# A helical minibinder against an actinomycete virulence factor domain

Target, a virulence factor domain-containing protein from Actinomycetes: MSPRETGPQLSVIWWQDLPAQVVARDAARSARAELHPRFQRAIDRAAMGGGLAGADEYMEHWRTVTRPCGPDLDAEVAAEVAALEQAHPKERVEEIVRAVRDAREDTP

Starting binder, 82 residues: QSELEKLVRAFLRWFRQNLGRDPDLMRDLFKLFVRFVRRRYERMIESMSEAERRELEAYFEELMAAARRRVEELIREARERQ

Predicted complex (target, then binder):
């Protein structure tokens, strides 16, 4: 087993159910690719809908999901970005934003 | 102005509590945060005069520079412990 414990890994940074960034890494380097701008715009809308009151909530919802990946880091990132964009068309993104907003309004 | 400062404070509090396992990934998350704050800042200044924008730009840059210094200190400290 190499000093890297698990070999190359791919991580997706999420805010709630919205993907924000894809990073693939090994011991030597990392690769990144941009997601479609609709994701960042959606996160902005969902996170800042409550004004200043939402600052702590904004921070509490960041999470990362990591899995092993193949050694071609650029290819791995590109494939994951494509899969995320295919799984999250505009209608799905708007549904997620609406659900976040509805949950905030229903908080006791 | 105080809106941006509150957001940065909340981020740094969260960052300290969650920085531990993967400092390089946490640096990526800080970069995402900086982009988020910049977009909010840009919307804030859209209706302002040029003089107001100039003053706020200096404040914004100082605020983000301070946040970056703190983030890099925290990352450095975490790596030294590991």
């Amino acid at each position: 087993m190499s000093p890297r414990e698990t070999g190359p890994q791919l991580s997706v940074i999420w805010w709630q159910d919205l993907p924000a960034q894809v990073v693939a890494r090994d011991a030597a380097r990392s690769a990144r690719a941009e997601l479609h701008p609709r994701f960042q715009r959606a996160i902005d809308r969902a996170a800042m809908g409550g004004g200043l009151a939402g600052a702590d909530e904004y921070m509490e919802h960041w999470r990362t999901v990591t899995r092993p990946c193949g050694p071609d880091l650029d290819a791995e990132v590109a494939a994951e970005v494509a899969a995320l964009e295919q799984a999250h068309p505009k209608e799905r993104v708007e549904e997620i934003v609406r659900a976040v907003r509805d949950a905030r309004e229903d908080t006791p | 102005q105080s809106e941006l400062e509150k957001l940065v404070r909340a981020f740094l509090r969260w960052f300290r509590q969650n920085l531990g396992r993967d400092p390089d990934l946490m640096r990526d998350l800080f970069k995402l945060f900086v982009r988020f704050v910049r977009r909010r800042y840009e919307r804030m200044i859209e209706s302002m005069s040029e003089a107001e924008r100039r003053e706020l730009e200096a404040y914004f840059e100082e605020l983000m520079a301070a946040a970056r210094r703190r983030v890099e200190e925290l990352i450095r400290e975490a790596r030294e412990r590991q």

The site spanned a sheet and neighbouring helices. The target's strands offered Ile13, Val23, Trp62 and Thr64, bordered by Arg25, Arg32 and Glu34, while its helices offered Asp44, Ala47, Met48, Ala55, Tyr58 and Met59. The binder's first two helices lay against this surface.

All structures and outcomes here were computed, with each effect judged by comparing predicted interfaces.

## The middle of the interface

Step 1 combined W14V, L25Q and F36L, and the modelled interaction became much weaker. The binder's Trp14 had rested against the target's Met59 and Trp62, its Leu25 against the sheet, and its Phe36 against Ala47 and Tyr58. With all three changed, no reliable pose emerged, and the starting design was kept.

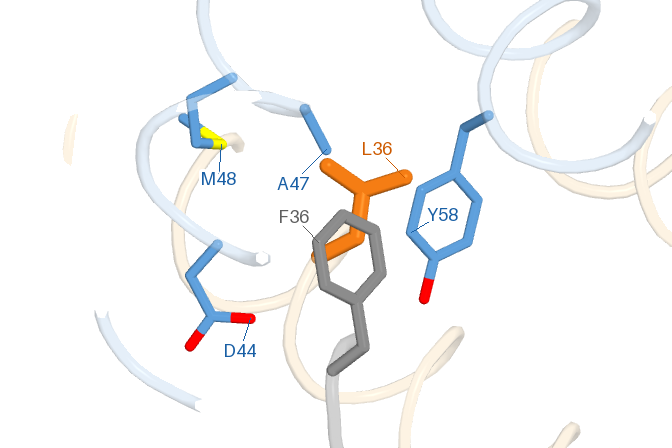
F36L near Asp44, Ala47, Met48 and Tyr58, with the old side chain gray, the new one orange and target residues blue. Dashes in these pictures mark polar contacts in a single prediction; a bond that most other predictions lack is treated as absent in the text.

In step 2, D24E and F36Y strengthened the modelled interaction, giving a new best design so far. Tyr36 kept the phenylalanine's contacts and added the target's Asp44 and Met48, whereas Glu24 only grazed its Arg25. A ring with a polar tip plausibly suited this partly charged patch, although neither substitution was tested alone.

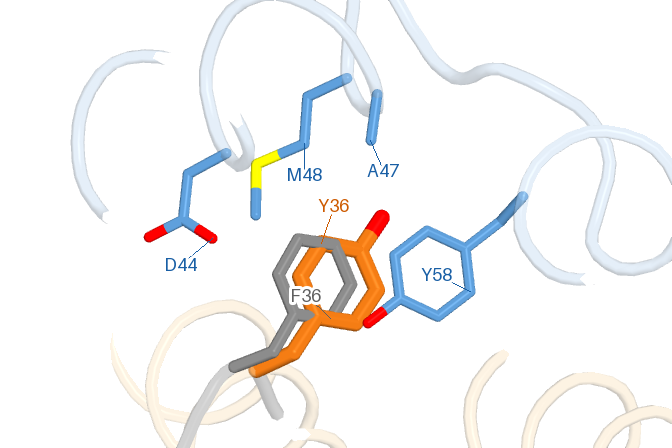
F36Y beside the target's Asp44, Ala47, Met48 and Tyr58.

Step 3 tried L25K and Y36I, which left the modelled interaction far weaker and the pose uncertain. Lysine put a charge where leucine had covered the target's Ile13 and Val23, and isoleucine removed the ring at position 36. Either could have been responsible.

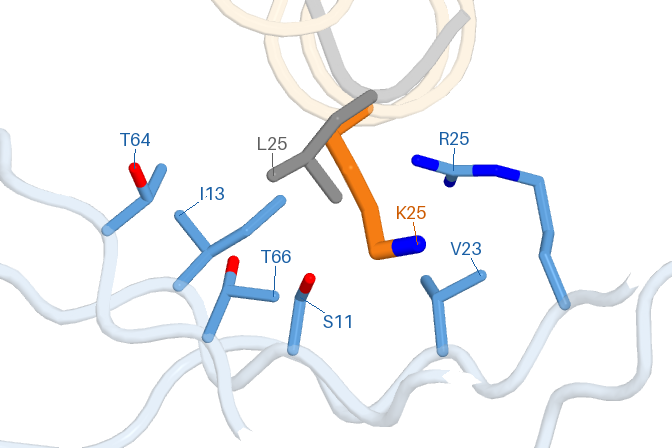
L25K, overlaid on the earlier pose, near the target's Ile13, Val23 and Thr64.

A weaker modelled interaction followed L29A and R39T in step 4. Leu29 had packed against the target's Ile13 and Trp62, but alanine scarcely reached Ile13. Thr39 touched the target's Met48 while giving up arginine's salt bridge to Asp44. Both shorter side chains probably left something unsatisfied.

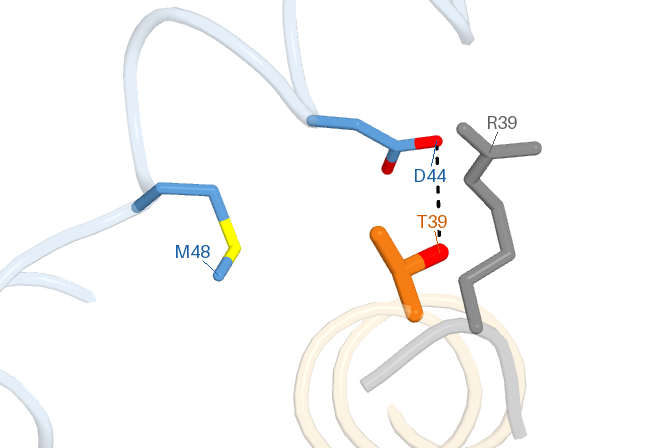
R39T beside the target's Asp44 and Met48.

Step 5 brought L25E, F33N and R35G, and the modelled interaction weakened. Glu25 and Asn33 formed hydrogen bonds to the target's Thr64 and Trp62, respectively. However, position 25 lost its contacts with Ser11, Ile13 and Val23, and Gly35 could not replace the salt bridge to Glu34. The new bonds apparently did not repay these losses.

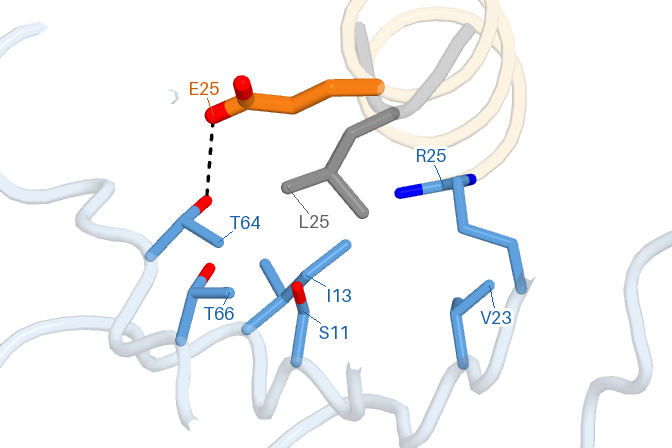
L25E near the target's Ser11, Ile13, Val23 and Thr64.

## The helical patch and the flanking charges

With L7F and R43I, step 6 also weakened the modelled interaction. Position 7 still met the target's Ala55, and position 43 its Met48, so the contacts did not explain the result.

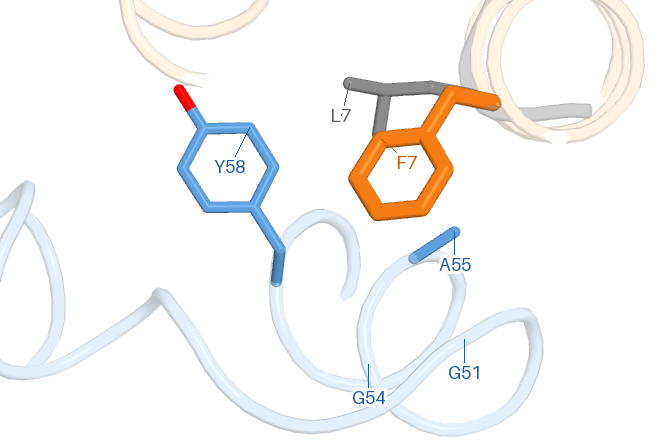
L7F near the target's Gly51, Gly54, Ala55 and Tyr58.

Step 7 made W14F, D28A and R43A, and the modelled interaction fell off sharply. Phe14 kept the target's Met59 but lost Trp62 and, lacking the indole NH, the hydrogen bond to Met59's backbone. Ala28 gave up a salt bridge to the target's Arg32, and Ala43 hardly reached Met48, which Tyr36 also released. The cost could not be assigned to one substitution.

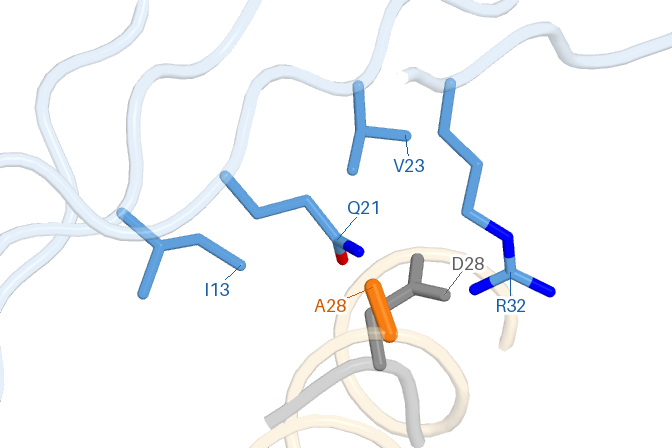
D28A beside the target's Ile13, Gln21, Val23 and Arg32.

E3F, F11R and Y36I, in step 8, made the modelled interaction much weaker, with no dependable pose. Glu3 had lain against the target's Leu52, and Phe11 against its Met59. Placing a charge beside that methionine may have hurt, as may losing the ring at position 36 again.

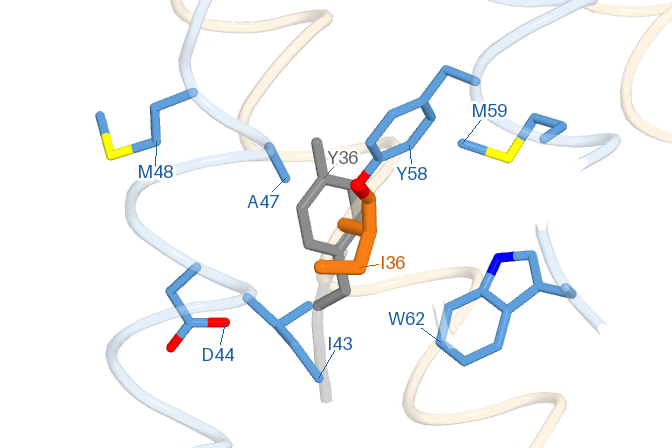
Y36I among the target's Asp44, Ala47, Met48 and Tyr58.

Step 9 introduced E3R, K6V and D22S, greatly weakening the modelled interaction. Val6 took over contact with the target's Leu52 from position 3, while neutral Ser22 lost the salt bridge to Arg25. The binder's Leu25 also left Val23, and its Tyr36 left Met48, suggesting a wider loosening.

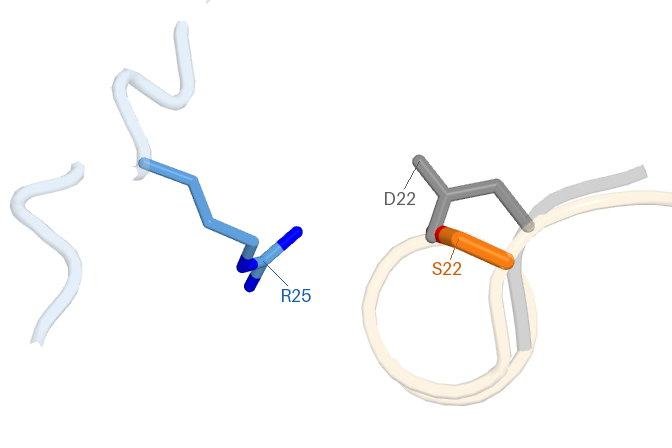
D22S beside the target's Arg25.

In step 10, E24K and L29T produced a far weaker modelled interaction and no trustworthy pose. Lys24 would have brought positive charge near the target's Arg25. Threonine, like alanine earlier, was probably too short at position 29 to cover the target's Ile13 and Trp62.

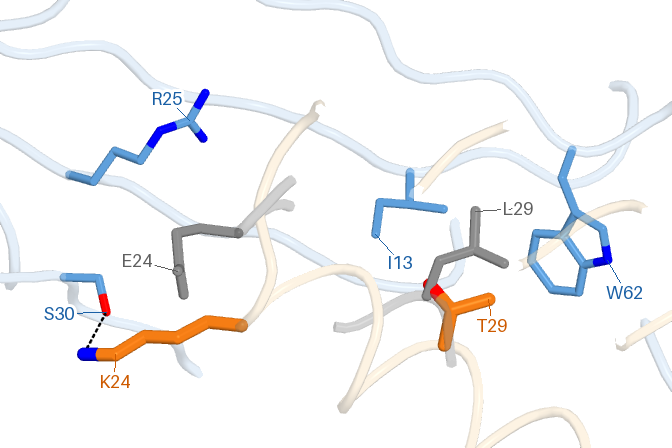
L29T and E24K near the target's Ile13, Arg25, Ser30 and Trp62.

The modelled interaction was much weaker with F11L, E80Q and Q82I in step 11. Leu11 still touched the target's Met59, but the binder's Trp14 lost Trp62 and its Leu25 lost Val23. Position 80 made no lasting contact either way, and Ile82 dropped a contact with the target's Met1. Phe11 may have helped to position its neighbours.

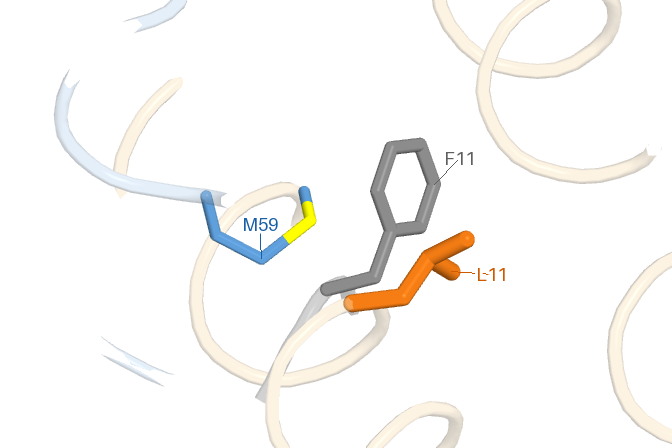
F11L beside the target's Met59.

Step 12, with R21Y, D28N and R39S, weakened the modelled interaction greatly. Tyr21 only brushed the target, while Asn28 and Ser39 gave up salt bridges to its Arg32 and Asp44. The binder shifted: its Arg35 now paired with Asp44, its Asp22 lost Arg25, and its Leu25 left Ser11 and Thr64. The original charge pairs may have helped to hold it in register.

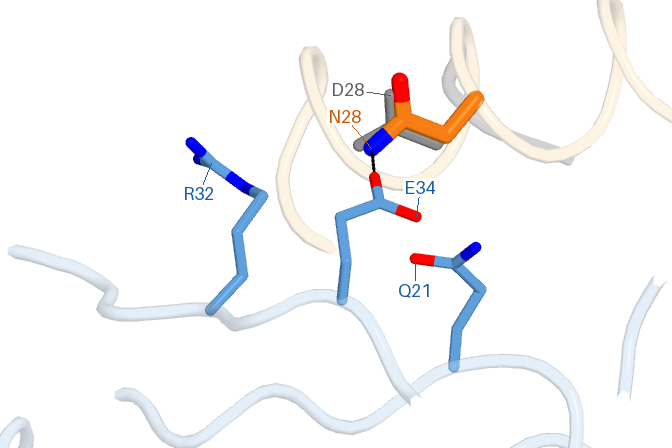
D28N near the target's Gln21, Arg32 and Glu34, with the old binder overlaid on the new pose.

## Helix 2 along the sheet

Step 13 applied E24A, L29Y and R40M to the best design so far, still that of step 2. The modelled interaction grew stronger, and all three were kept. Tyr29 retained the target's Ile13 and Trp62 and added a hydrogen bond to Thr64, plausibly gaining a polar partner without sacrificing packing. Ala24 settled against the target's Arg25, although Asp22's salt bridge to it lapsed. Met40 covered Met48 and Leu52 as arginine had, but without a charge.

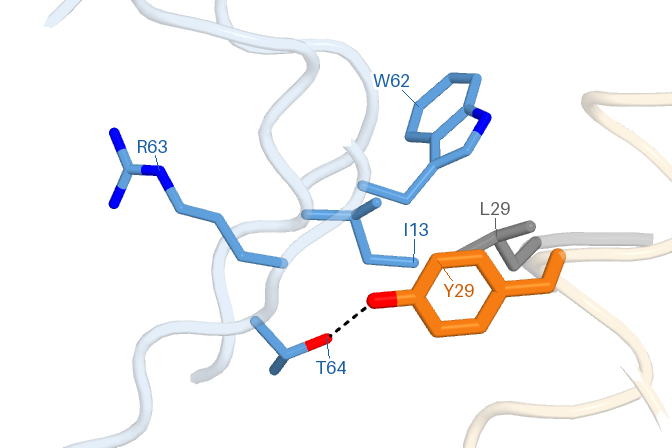
L29Y beside the target's Ile13, Trp62, Arg63 and Thr64.

R27A, D28A and K31S strengthened the modelled interaction in step 14 and were carried forward. Ala27 and Ala28 barely met the target, but Ser31 formed a hydrogen bond to its Gln21, where lysine had made no stable contact. Asp22 regained the target's Arg25, and Tyr29 also bonded to Arg63's backbone. Removing two positive charges near the target's Arg32 may have helped. Asp28's salt bridge was dispensable here, so D28A need not have caused the decline in step 7.

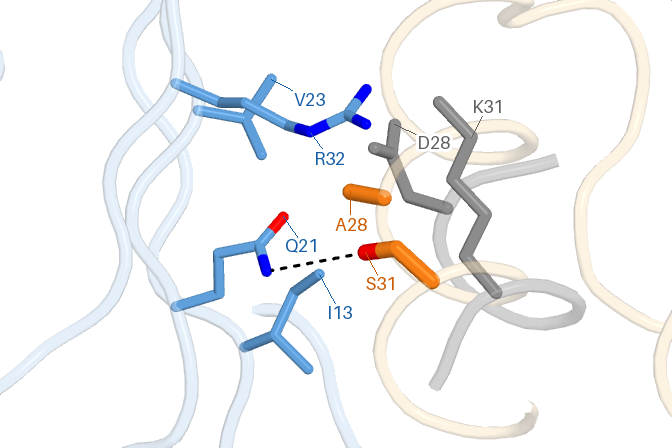
D28A and K31S near the target's Ile13, Gln21, Val23 and Arg32.

Step 15 tried A24E, F33N and A66G, and the modelled interaction became weaker. Glu24 gained a hydrogen bond to the target's Ser30, and Asn33 touched its Met59, so lost contacts were no explanation. Asn33, and Gly66 away from the interface, may instead have destabilized the binder's helices.

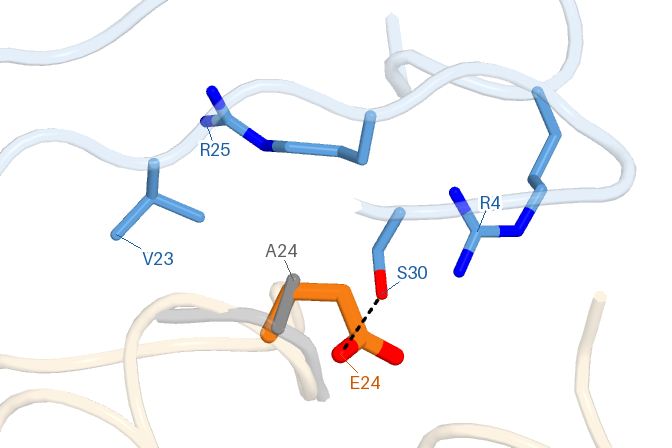
A24E near the target's Arg4, Val23, Arg25 and Ser30.

In step 16, E3L, D22M and R39L left the modelled interaction far weaker, without a credible pose. Besides altering the contact with the target's Leu52, they removed the binder's charged partners for Arg25 and Asp44, which nonpolar side chains could not replace.

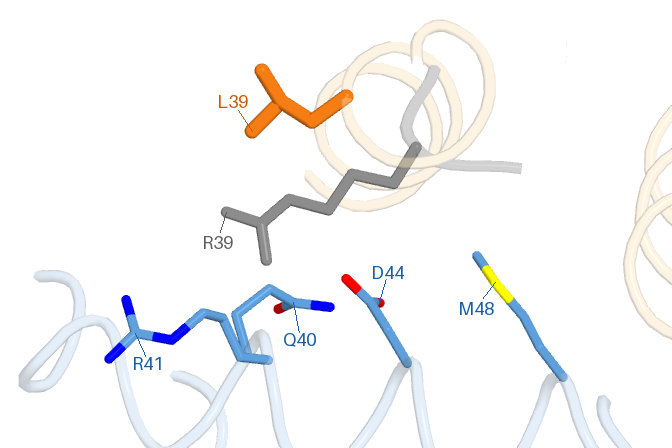
R39L, overlaid on the earlier pose, near the target's Gln40, Arg41, Asp44 and Met48.

## What the target favored

The best design overall came from step 14 and carried D24A, R27A, D28A, L29Y, K31S, F36Y and R40M. Its interface was confidently predicted, and its modelled interaction was far stronger than the starting design's.

Its sequence: QSELEKLVRAFLRWFRQNLGRDPALMAAYFSLFVRYVRRMYERMIESMSEAERRELEAYFEELMAAARRRVEELIREARERQ

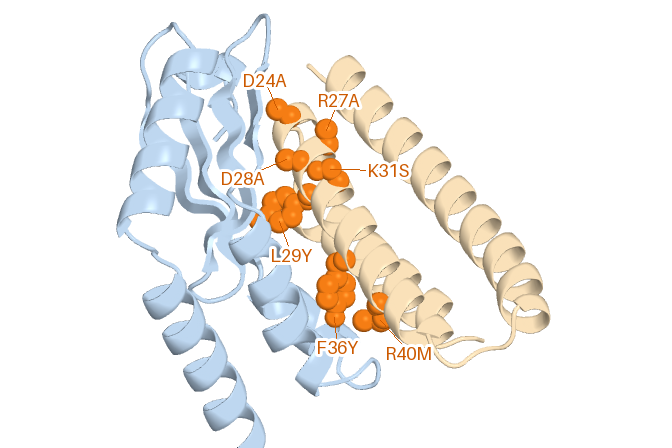
The final complex, with the target pale blue, the binder pale orange and the changed side chains as orange spheres.

Because substitutions came in groups, the lessons for single positions remained inferences. The predictions favored large aromatics on the binder: Phe11 and Trp14 at the target's Met59, Tyr29 across Ile13 and Trp62 with a bond to Thr64, and Tyr36 against Ala47, Met48 and Tyr58. Leu25 and Leu32 supplied nonpolar cover for the sheet, and Met40 for Met48 and Leu52.

At the rim, the predictions favored the binder's Asp22 opposite Arg25, its Arg35 opposite Glu34 and its Arg39 opposite Asp44. Its Arg13 also paired with Asp56 but was never varied. Small residues suited positions 24, 27, 28 and 31, with serine reaching the target's Gln21. The predictions disfavored polar or charged residues at 25, short ones at 29, loss of the ring at 36, and neutral replacements at 22 and 39.